User: The target is the Smr domain-containing protein from a Lachnospiraceae bacterium.

Target sequence: MEERIKLVLSETDVERMDFTVEDVVTVNVHGLSRSAMVRLLKNVACICRQSFTMRIIHGFNHGTILKDTVRTEGIFSRTYKIVPDQTNPGVTMLVFA

Starting binder: MSPHERDLRAAVAAGDEDAISLVQAKFVRAGLERSGLTPEDDGAVPRMSAEFDRLRARVRREQ

Structure prediction before any mutation:
Amino acid sequence: MEERIKLVLSETDVERMDFTVEDVVTVNVHGLSRSAMVRLLKNVACICRQSFTMRIIHGFNHGTILKDTVRTEGIFSRTYKIVPDQTNPGVTMLVFA
Amino acid sequence: MSPHERDLRAAVAAGDEDAISLVQAKFVRAGLERSGLTPEDDGAVPRMSAEFDRLRARVRREQ
Repeated sequence: MEERIKLVLSETDVERMDFTVEDVVTVNVHGLSRSAMVRLLKNVACICRQSFTMRIIHGFNHGTILKDTVRTEGIFSRTYKIVPDQTNPGVTMLVFA
Repeated sequence: MSPHERDLRAAVAAGDEDAISLVQAKFVRAGLERSGLTPEDDGAVPRMSAEFDRLRARVRREQ
């Protein structure tokens, strides 16, 4: 996944990401507007067509716009599940089938 | 025949999903560059990905 993402996305966007866990792409969306975050996440989902988990670090302290957006159903055209992190309210997993 | 189409046909014939995914990424990047678009342009990556899907569907039919 890492090689494919680096071929398409900007260095700035890739710097938000961590690929250390197999089949997981961690994305830090802190500081992005709602629309910029949605575009970035849709781009990752387009590139990573296999089953994988997108682990999104969005925060929770200074407004909930990113959290609420990520946890809204139907943002992605692929089959997926929304799994809030049980212990970290600033993290949500999107599990793509 | 383009290099992307040649590589895709070889990957499809081999049943190599990792190779197909790599060809897709290269196809998308090349399409963005050719069109003067960036990944930050709204809908740009999905548009190039859809073009790849049409190519992949055609290649699969011809197999």

Advisor: All structures and binding changes here are a computational model's predictions, not observations.

User: What happens with aspartate in place of the binder's loop residue Glu40 and alanine in place of Ser49, in helix 3?

Advisor: Predicted stability is about the same, so neither mutation is kept. The shorter aspartate loses a hydrogen bond to target Ser10 and stays near the like-charged Asp13. Alanine cannot keep serine's hydrogen bond to target Arg49, so both bonds seem dispensable.

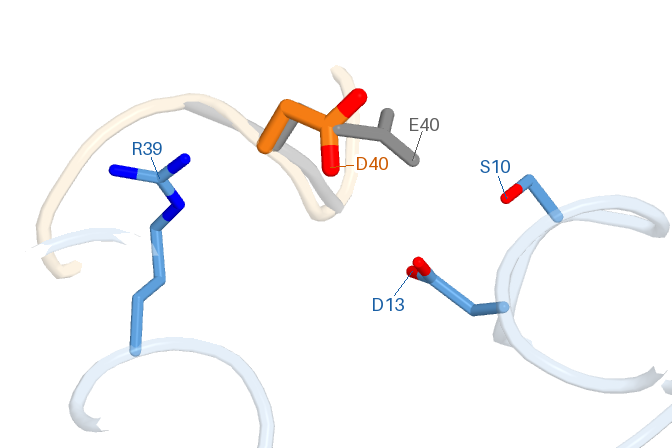
Aspartate in place of Glu40 near target Ser10, Asp13 and Arg39, with the old side chain gray, the new orange and target residues blue. Dashes in these pictures mark polar contacts in a single prediction; a bond that most other predictions lack is treated as absent in the text.

User: And glutamate in place of Asp18, in helix 2?

Advisor: This is predicted to stabilize the complex and becomes the working design. Neither side chain touches the target steadily, so contacts don't explain the gain. Glutamate's greater preference for helices may contribute.

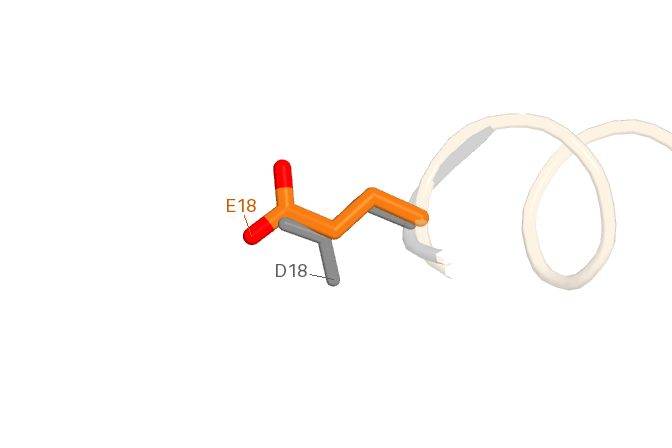
Glutamate in place of Asp18, with no target residue close enough to show.

User: Histidine in place of Ser21, in the same helix?

Advisor: The mutation is predicted to stabilize the complex and joins the working design. Serine meets only target Arg4, whereas histidine also reaches Arg49 and Gln50. That broader packing probably outweighs the contact lost between binder Ala25 and target Leu7.

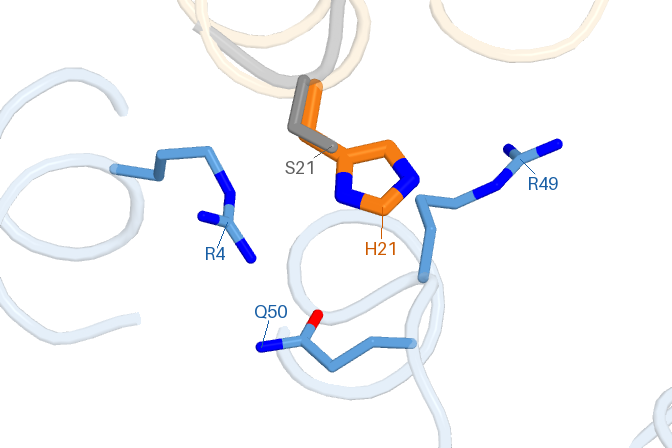
Histidine in place of Ser21, with target Arg4, Arg49 and Gln50.

User: Lysine in place of Arg29, further along helix 2?

Advisor: Predicted stability hardly moves, and arginine stays. Its hydrogen bond to the backbone of target Val8 gives way to one with the backbone of Leu7, which lysine also lies against. Either long, positive side chain apparently serves.

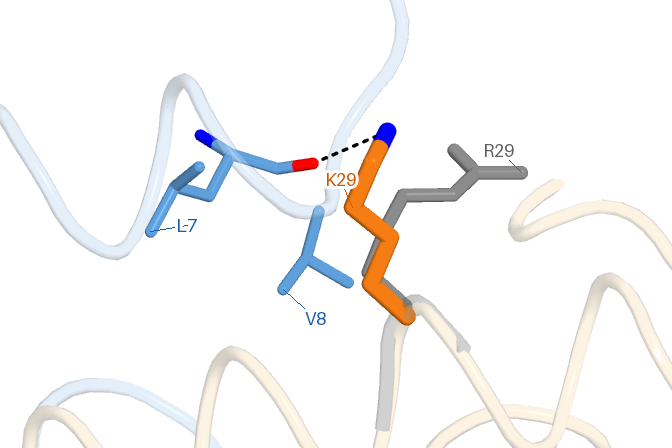
Lysine in place of Arg29, with target Leu7 and Val8.

User: What about glutamate in place of Leu22, also in helix 2?

Advisor: It is predicted to be neutral and is dropped. Leucine grazes target Glu3, Arg4 and Leu7, and glutamate only Arg4. Binder Glu18 gains a salt bridge to target Arg4 and binder Arg29 meets target Leu7, without net benefit.

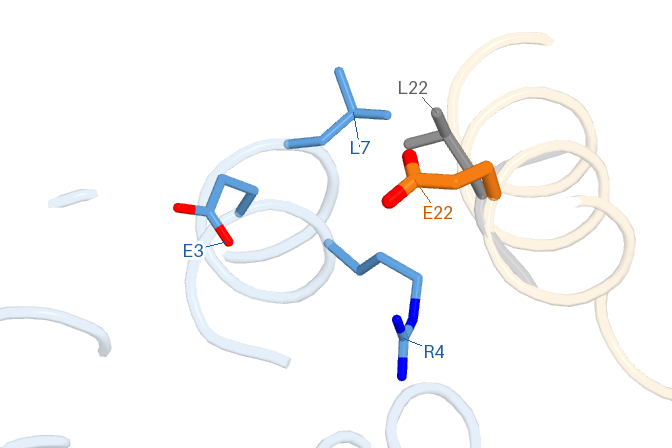
Glutamate in place of Leu22, with target Glu3, Arg4 and Leu7.

User: Leucine in place of Ala25 in helix 2, with serine in place of the loop's Pro39?

Advisor: The pair is predicted to destabilize the complex and is discarded. Leucine extends beyond target Arg4 to Leu7, Val8 and Ile47, while serine adds hydrogen bonds to target Ser10 and Arg39. However, binder His21 trades its packing for hydrogen bonds. Leucine's bulk may displace it, or the loop may miss proline's rigidity.

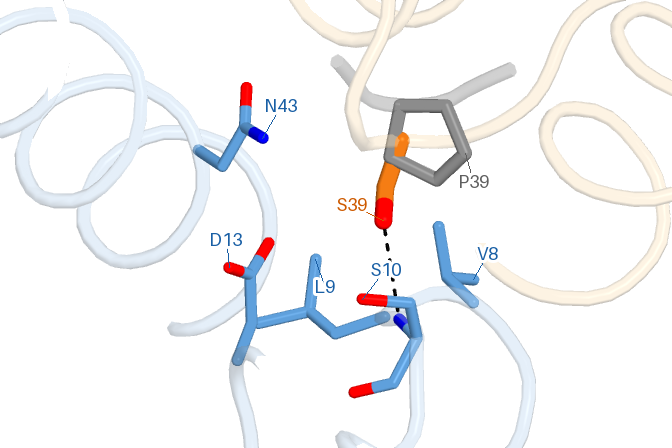
Serine in place of Pro39, with target Val8, Leu9, Ser10, Asp13 and Asn43.

User: Lysine in place of Gln24 in helix 2, and proline in place of Val45 in helix 3?

Advisor: This variant is predicted to destabilize the complex greatly, with no reliable binding arrangement, so both original residues stay. Glutamine hydrogen-bonds to the backbone of target Cys46, and valine rests against target Asn43. Lysine might be repelled by target Arg49, or proline might distort the helix.

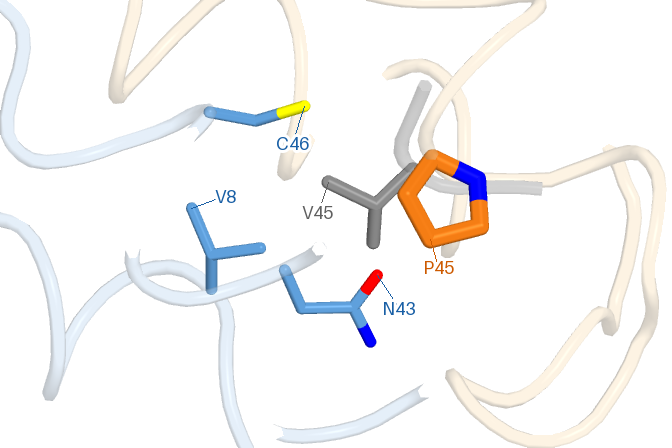
Proline in place of Val45, overlaid on the earlier pose, with target Val8, Asn43 and Cys46.

User: Alanine in place of Leu22, together with serine in place of Arg29?

Advisor: A large destabilization is predicted, and the working design stands. The binder's placement becomes uncertain. Shortening both side chains plausibly removes leucine's light contacts and arginine's reach to the backbone of target Val8, but their effects can't be separated.

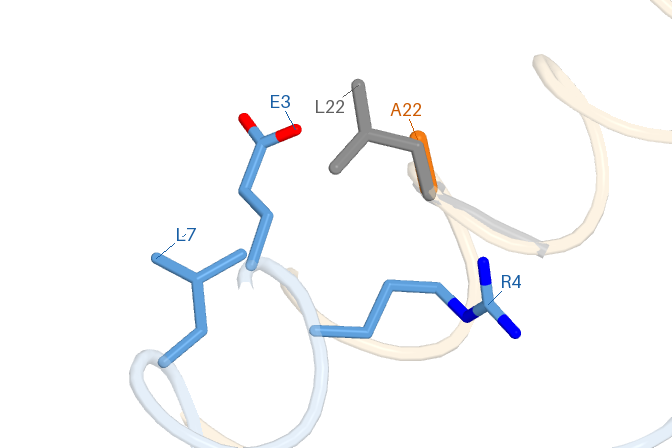
Alanine in place of Leu22, overlaid on the earlier pose, with target Glu3, Arg4 and Leu7.

User: Serine in place of His21, plus glutamine in place of Asp41 in the loop?

Advisor: These are predicted to destabilize the complex and aren't kept. Position 41 only skims target Arg39 either way, while serine gives up target Arg49 and Gln50. Given histidine's earlier gain on its own, its removal is the likelier cause.

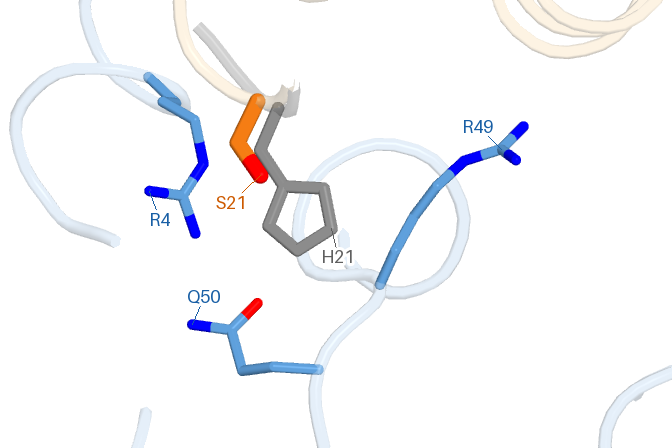
Serine in place of His21, with target Arg4, Arg49 and Gln50.

User: Arginine in place of both Lys26, in helix 2, and Glu40?

Advisor: The prediction is essentially unchanged, as is the working design. Position 26 still just brushes target Leu7. The new Arg40 hydrogen-bonds to target Thr12 instead of Ser10 and forms a salt bridge with Asp13, but sits near Arg39. One repulsion seemingly replaces another.

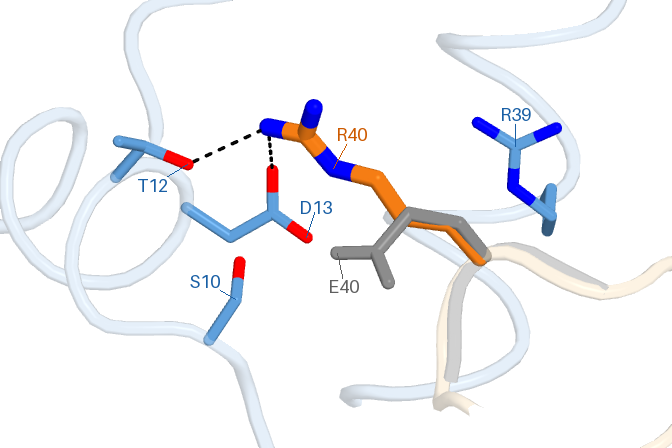
Arginine in place of Glu40, with target Ser10, Thr12, Asp13 and Arg39.

User: Glutamine in place of Ser35, late in helix 2?

Advisor: No real change is predicted, so serine remains. Neither polar side chain makes lasting contact with the target.

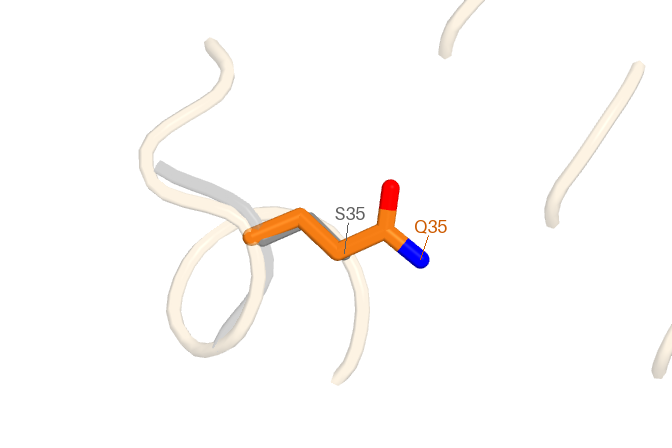
Glutamine in place of Ser35, with no target residue close enough to show.

User: Tyrosine in place of Val45?

Advisor: Tyrosine is predicted to destabilize the complex severely and is rejected. Valine fits against target Asn43, whereas this variant has no dependable docked position. The aromatic ring is probably too large for the space.

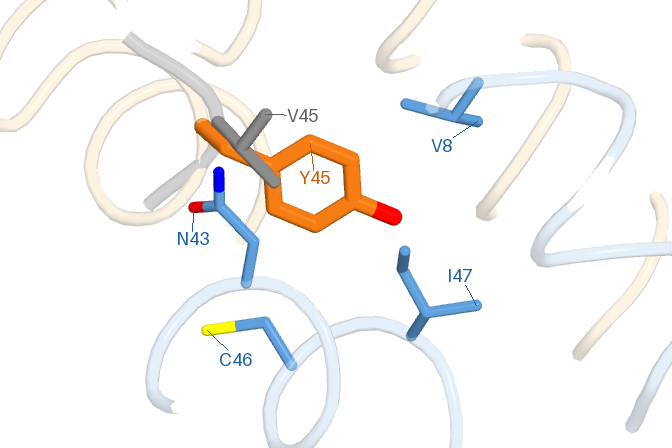
Tyrosine in place of Val45, with target Val8, Asn43, Cys46 and Ile47.

User: Leucine in place of Arg56, in helix 3?

Advisor: Predicted stability stays level, and the mutation is dropped. Leucine removes a positive charge near target Arg49 but scarcely reaches that residue, and binder Ser49 loses its hydrogen bond to it. These effects may cancel.

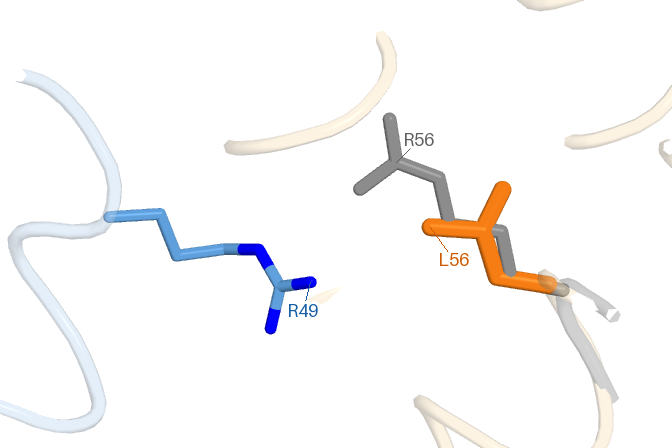
Leucine in place of Arg56, with target Arg49.

User: Alanine in place of Val12, in helix 1, and leucine in place of Gln24?

Advisor: Together they are predicted to stabilize the complex, and both enter the working design. Leucine exchanges the hydrogen bond to target Cys46 for packing against Arg49, whose long side chain offers nonpolar surface. Binder Ala25 regains target Leu7, and binder Arg56 no longer sits near target Arg49. Position 12 lies off the interface, so leucine is the likelier contributor, though it isn't tested alone.

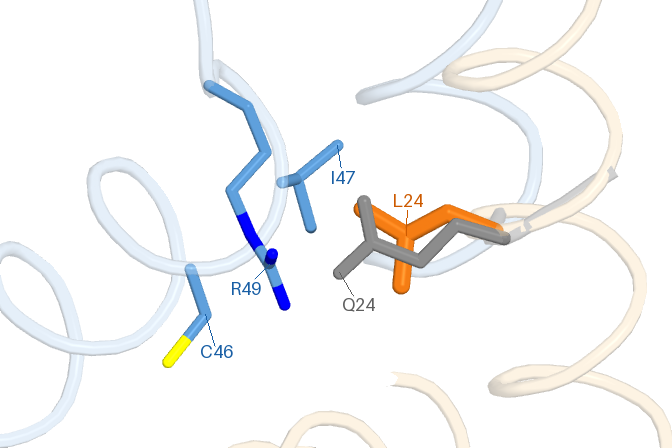
Leucine in place of Gln24, with target Cys46, Ile47 and Arg49.

User: Arginine in place of Leu22 and tyrosine in place of Leu24?

Advisor: The combination is predicted to destabilize the complex sharply and is set aside. Tyrosine touches target Cys46, Ile47 and Arg49 and hydrogen-bonds to the Cys46 backbone. Yet binder Ala25 loses target Leu7, and binder Ser49 loses its hydrogen bond. The ring may shift the binder, or the new arginine may repel target Arg4.

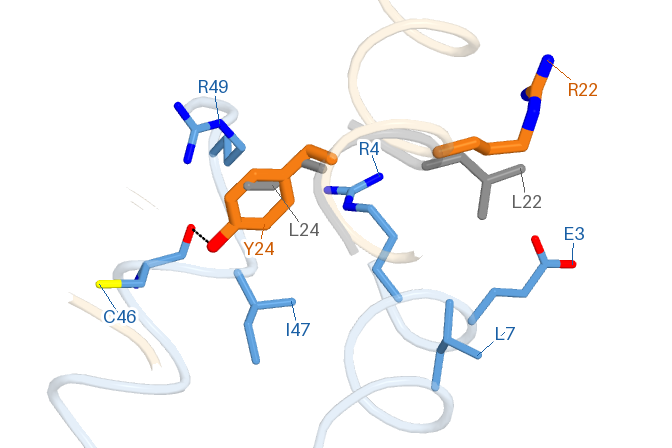
Tyrosine in place of Leu24 and arginine in place of Leu22, with target Glu3, Arg4, Leu7, Cys46, Ile47 and Arg49.

User: Valine in place of Ser49?

Advisor: Valine is predicted to destabilize the complex, so serine stays. Contact with target Cys46 survives, but the hydrogen bond to target Arg49 goes. Since the earlier alanine variant tolerates that loss, valine's branched bulk may be the problem.

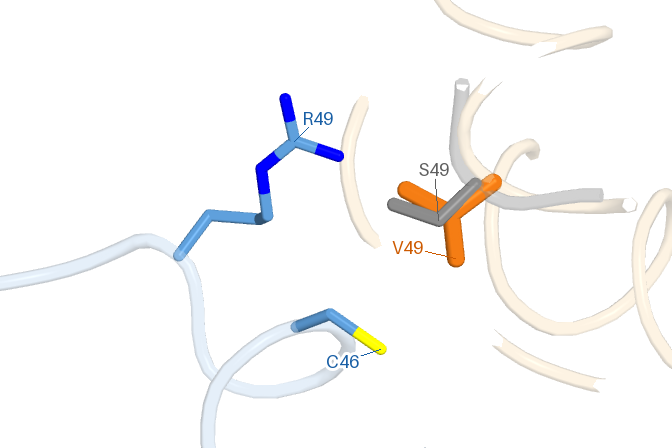
Valine in place of Ser49, with target Cys46 and Arg49.

User: And that valine combined with aspartate in place of Glu40?

Advisor: This too is predicted to destabilize the complex and isn't adopted. Valine again lacks the bond to target Arg49, while aspartate loses the bond to target Ser10 and the packing against Arg39. Valine alone could account for the decline.

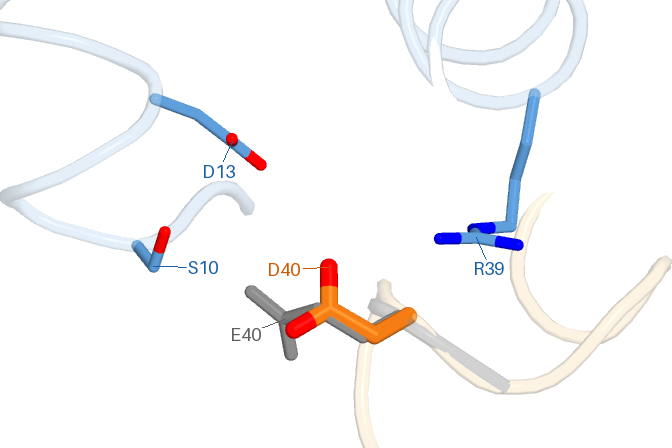
Aspartate in place of Glu40, with target Ser10, Asp13 and Arg39.

User: Isoleucine in place of Leu24?

Advisor: The swap is predicted to destabilize the complex, so leucine remains. Isoleucine still meets target Arg49, but binder His21 loses that contact and the loop's contacts with target Arg39 shift. Branching nearer the backbone may fit less well.

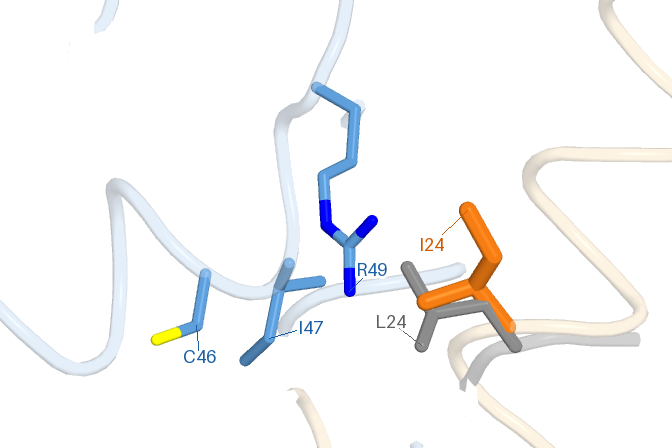
Isoleucine in place of Leu24, with target Cys46, Ile47 and Arg49.

User: Methionine in place of Leu24, with glutamine in place of Asp53 in helix 3?

Advisor: They are predicted to destabilize the complex greatly, and neither is kept. Methionine adds contact with target Ile47, but neutral glutamine forfeits the salt bridge to target Arg49. Binder Ser49's hydrogen bond and Ala25's contact with target Leu7 also disappear. The lost charge pairing is a plausible cause, though methionine may contribute.

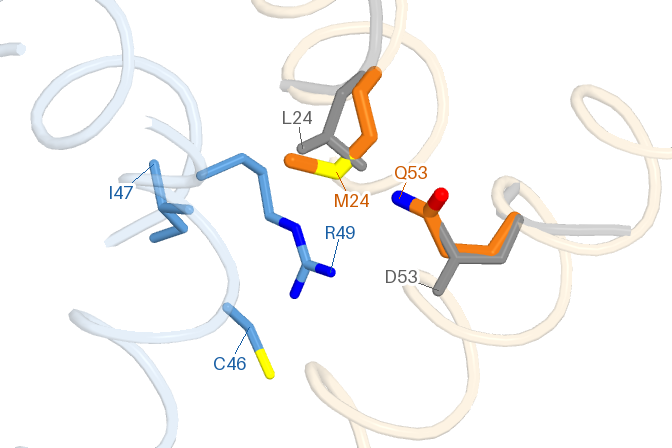
Methionine in place of Leu24 and glutamine in place of Asp53, with target Cys46, Ile47 and Arg49.

User: Which design is best overall?

Advisor: The one carrying Ala12, Glu18, His21 and Leu24, whose complex is confidently modelled and predicted to be far more stable than the starting one.

Final binder: MSPHERDLRAAAAAGDEEAIHLVLAKFVRAGLERSGLTPEDDGAVPRMSAEFDRLRARVRREQ

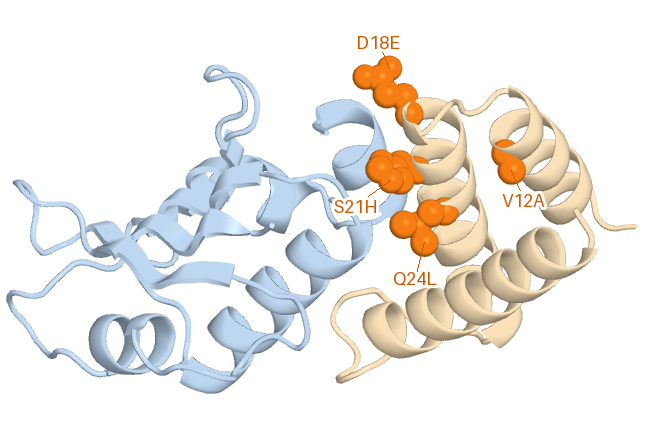
The final complex, with the target pale blue, the binder pale orange and the changed side chains as orange spheres.

User: What does this target want from a binder?

Advisor: The predictions favor surrounding target Arg49 with histidine at binder position 21, leucine at 24, a small residue such as serine at 49 and aspartate at 53. Nonpolar binder residues carry much of the rest: Ala25 against target Arg4 and Leu7, Val28 against Val8, Pro39 against Leu9, Val45 against Asn43 and Pro46 against Cys46. Position 29 accepts arginine or lysine, position 40 tolerates either charge, and glutamate is preferred at 18.

They disfavor tyrosine at 45, valine at 49 and isoleucine at 24. Paired mutations also caution, less certainly, against enlarging Ala25 or Leu24, neutralizing Asp53, or shortening Leu22 and Arg29 together. Extra contacts at one position often come with losses nearby, so the predictions favor side chains that preserve their neighbors' fit.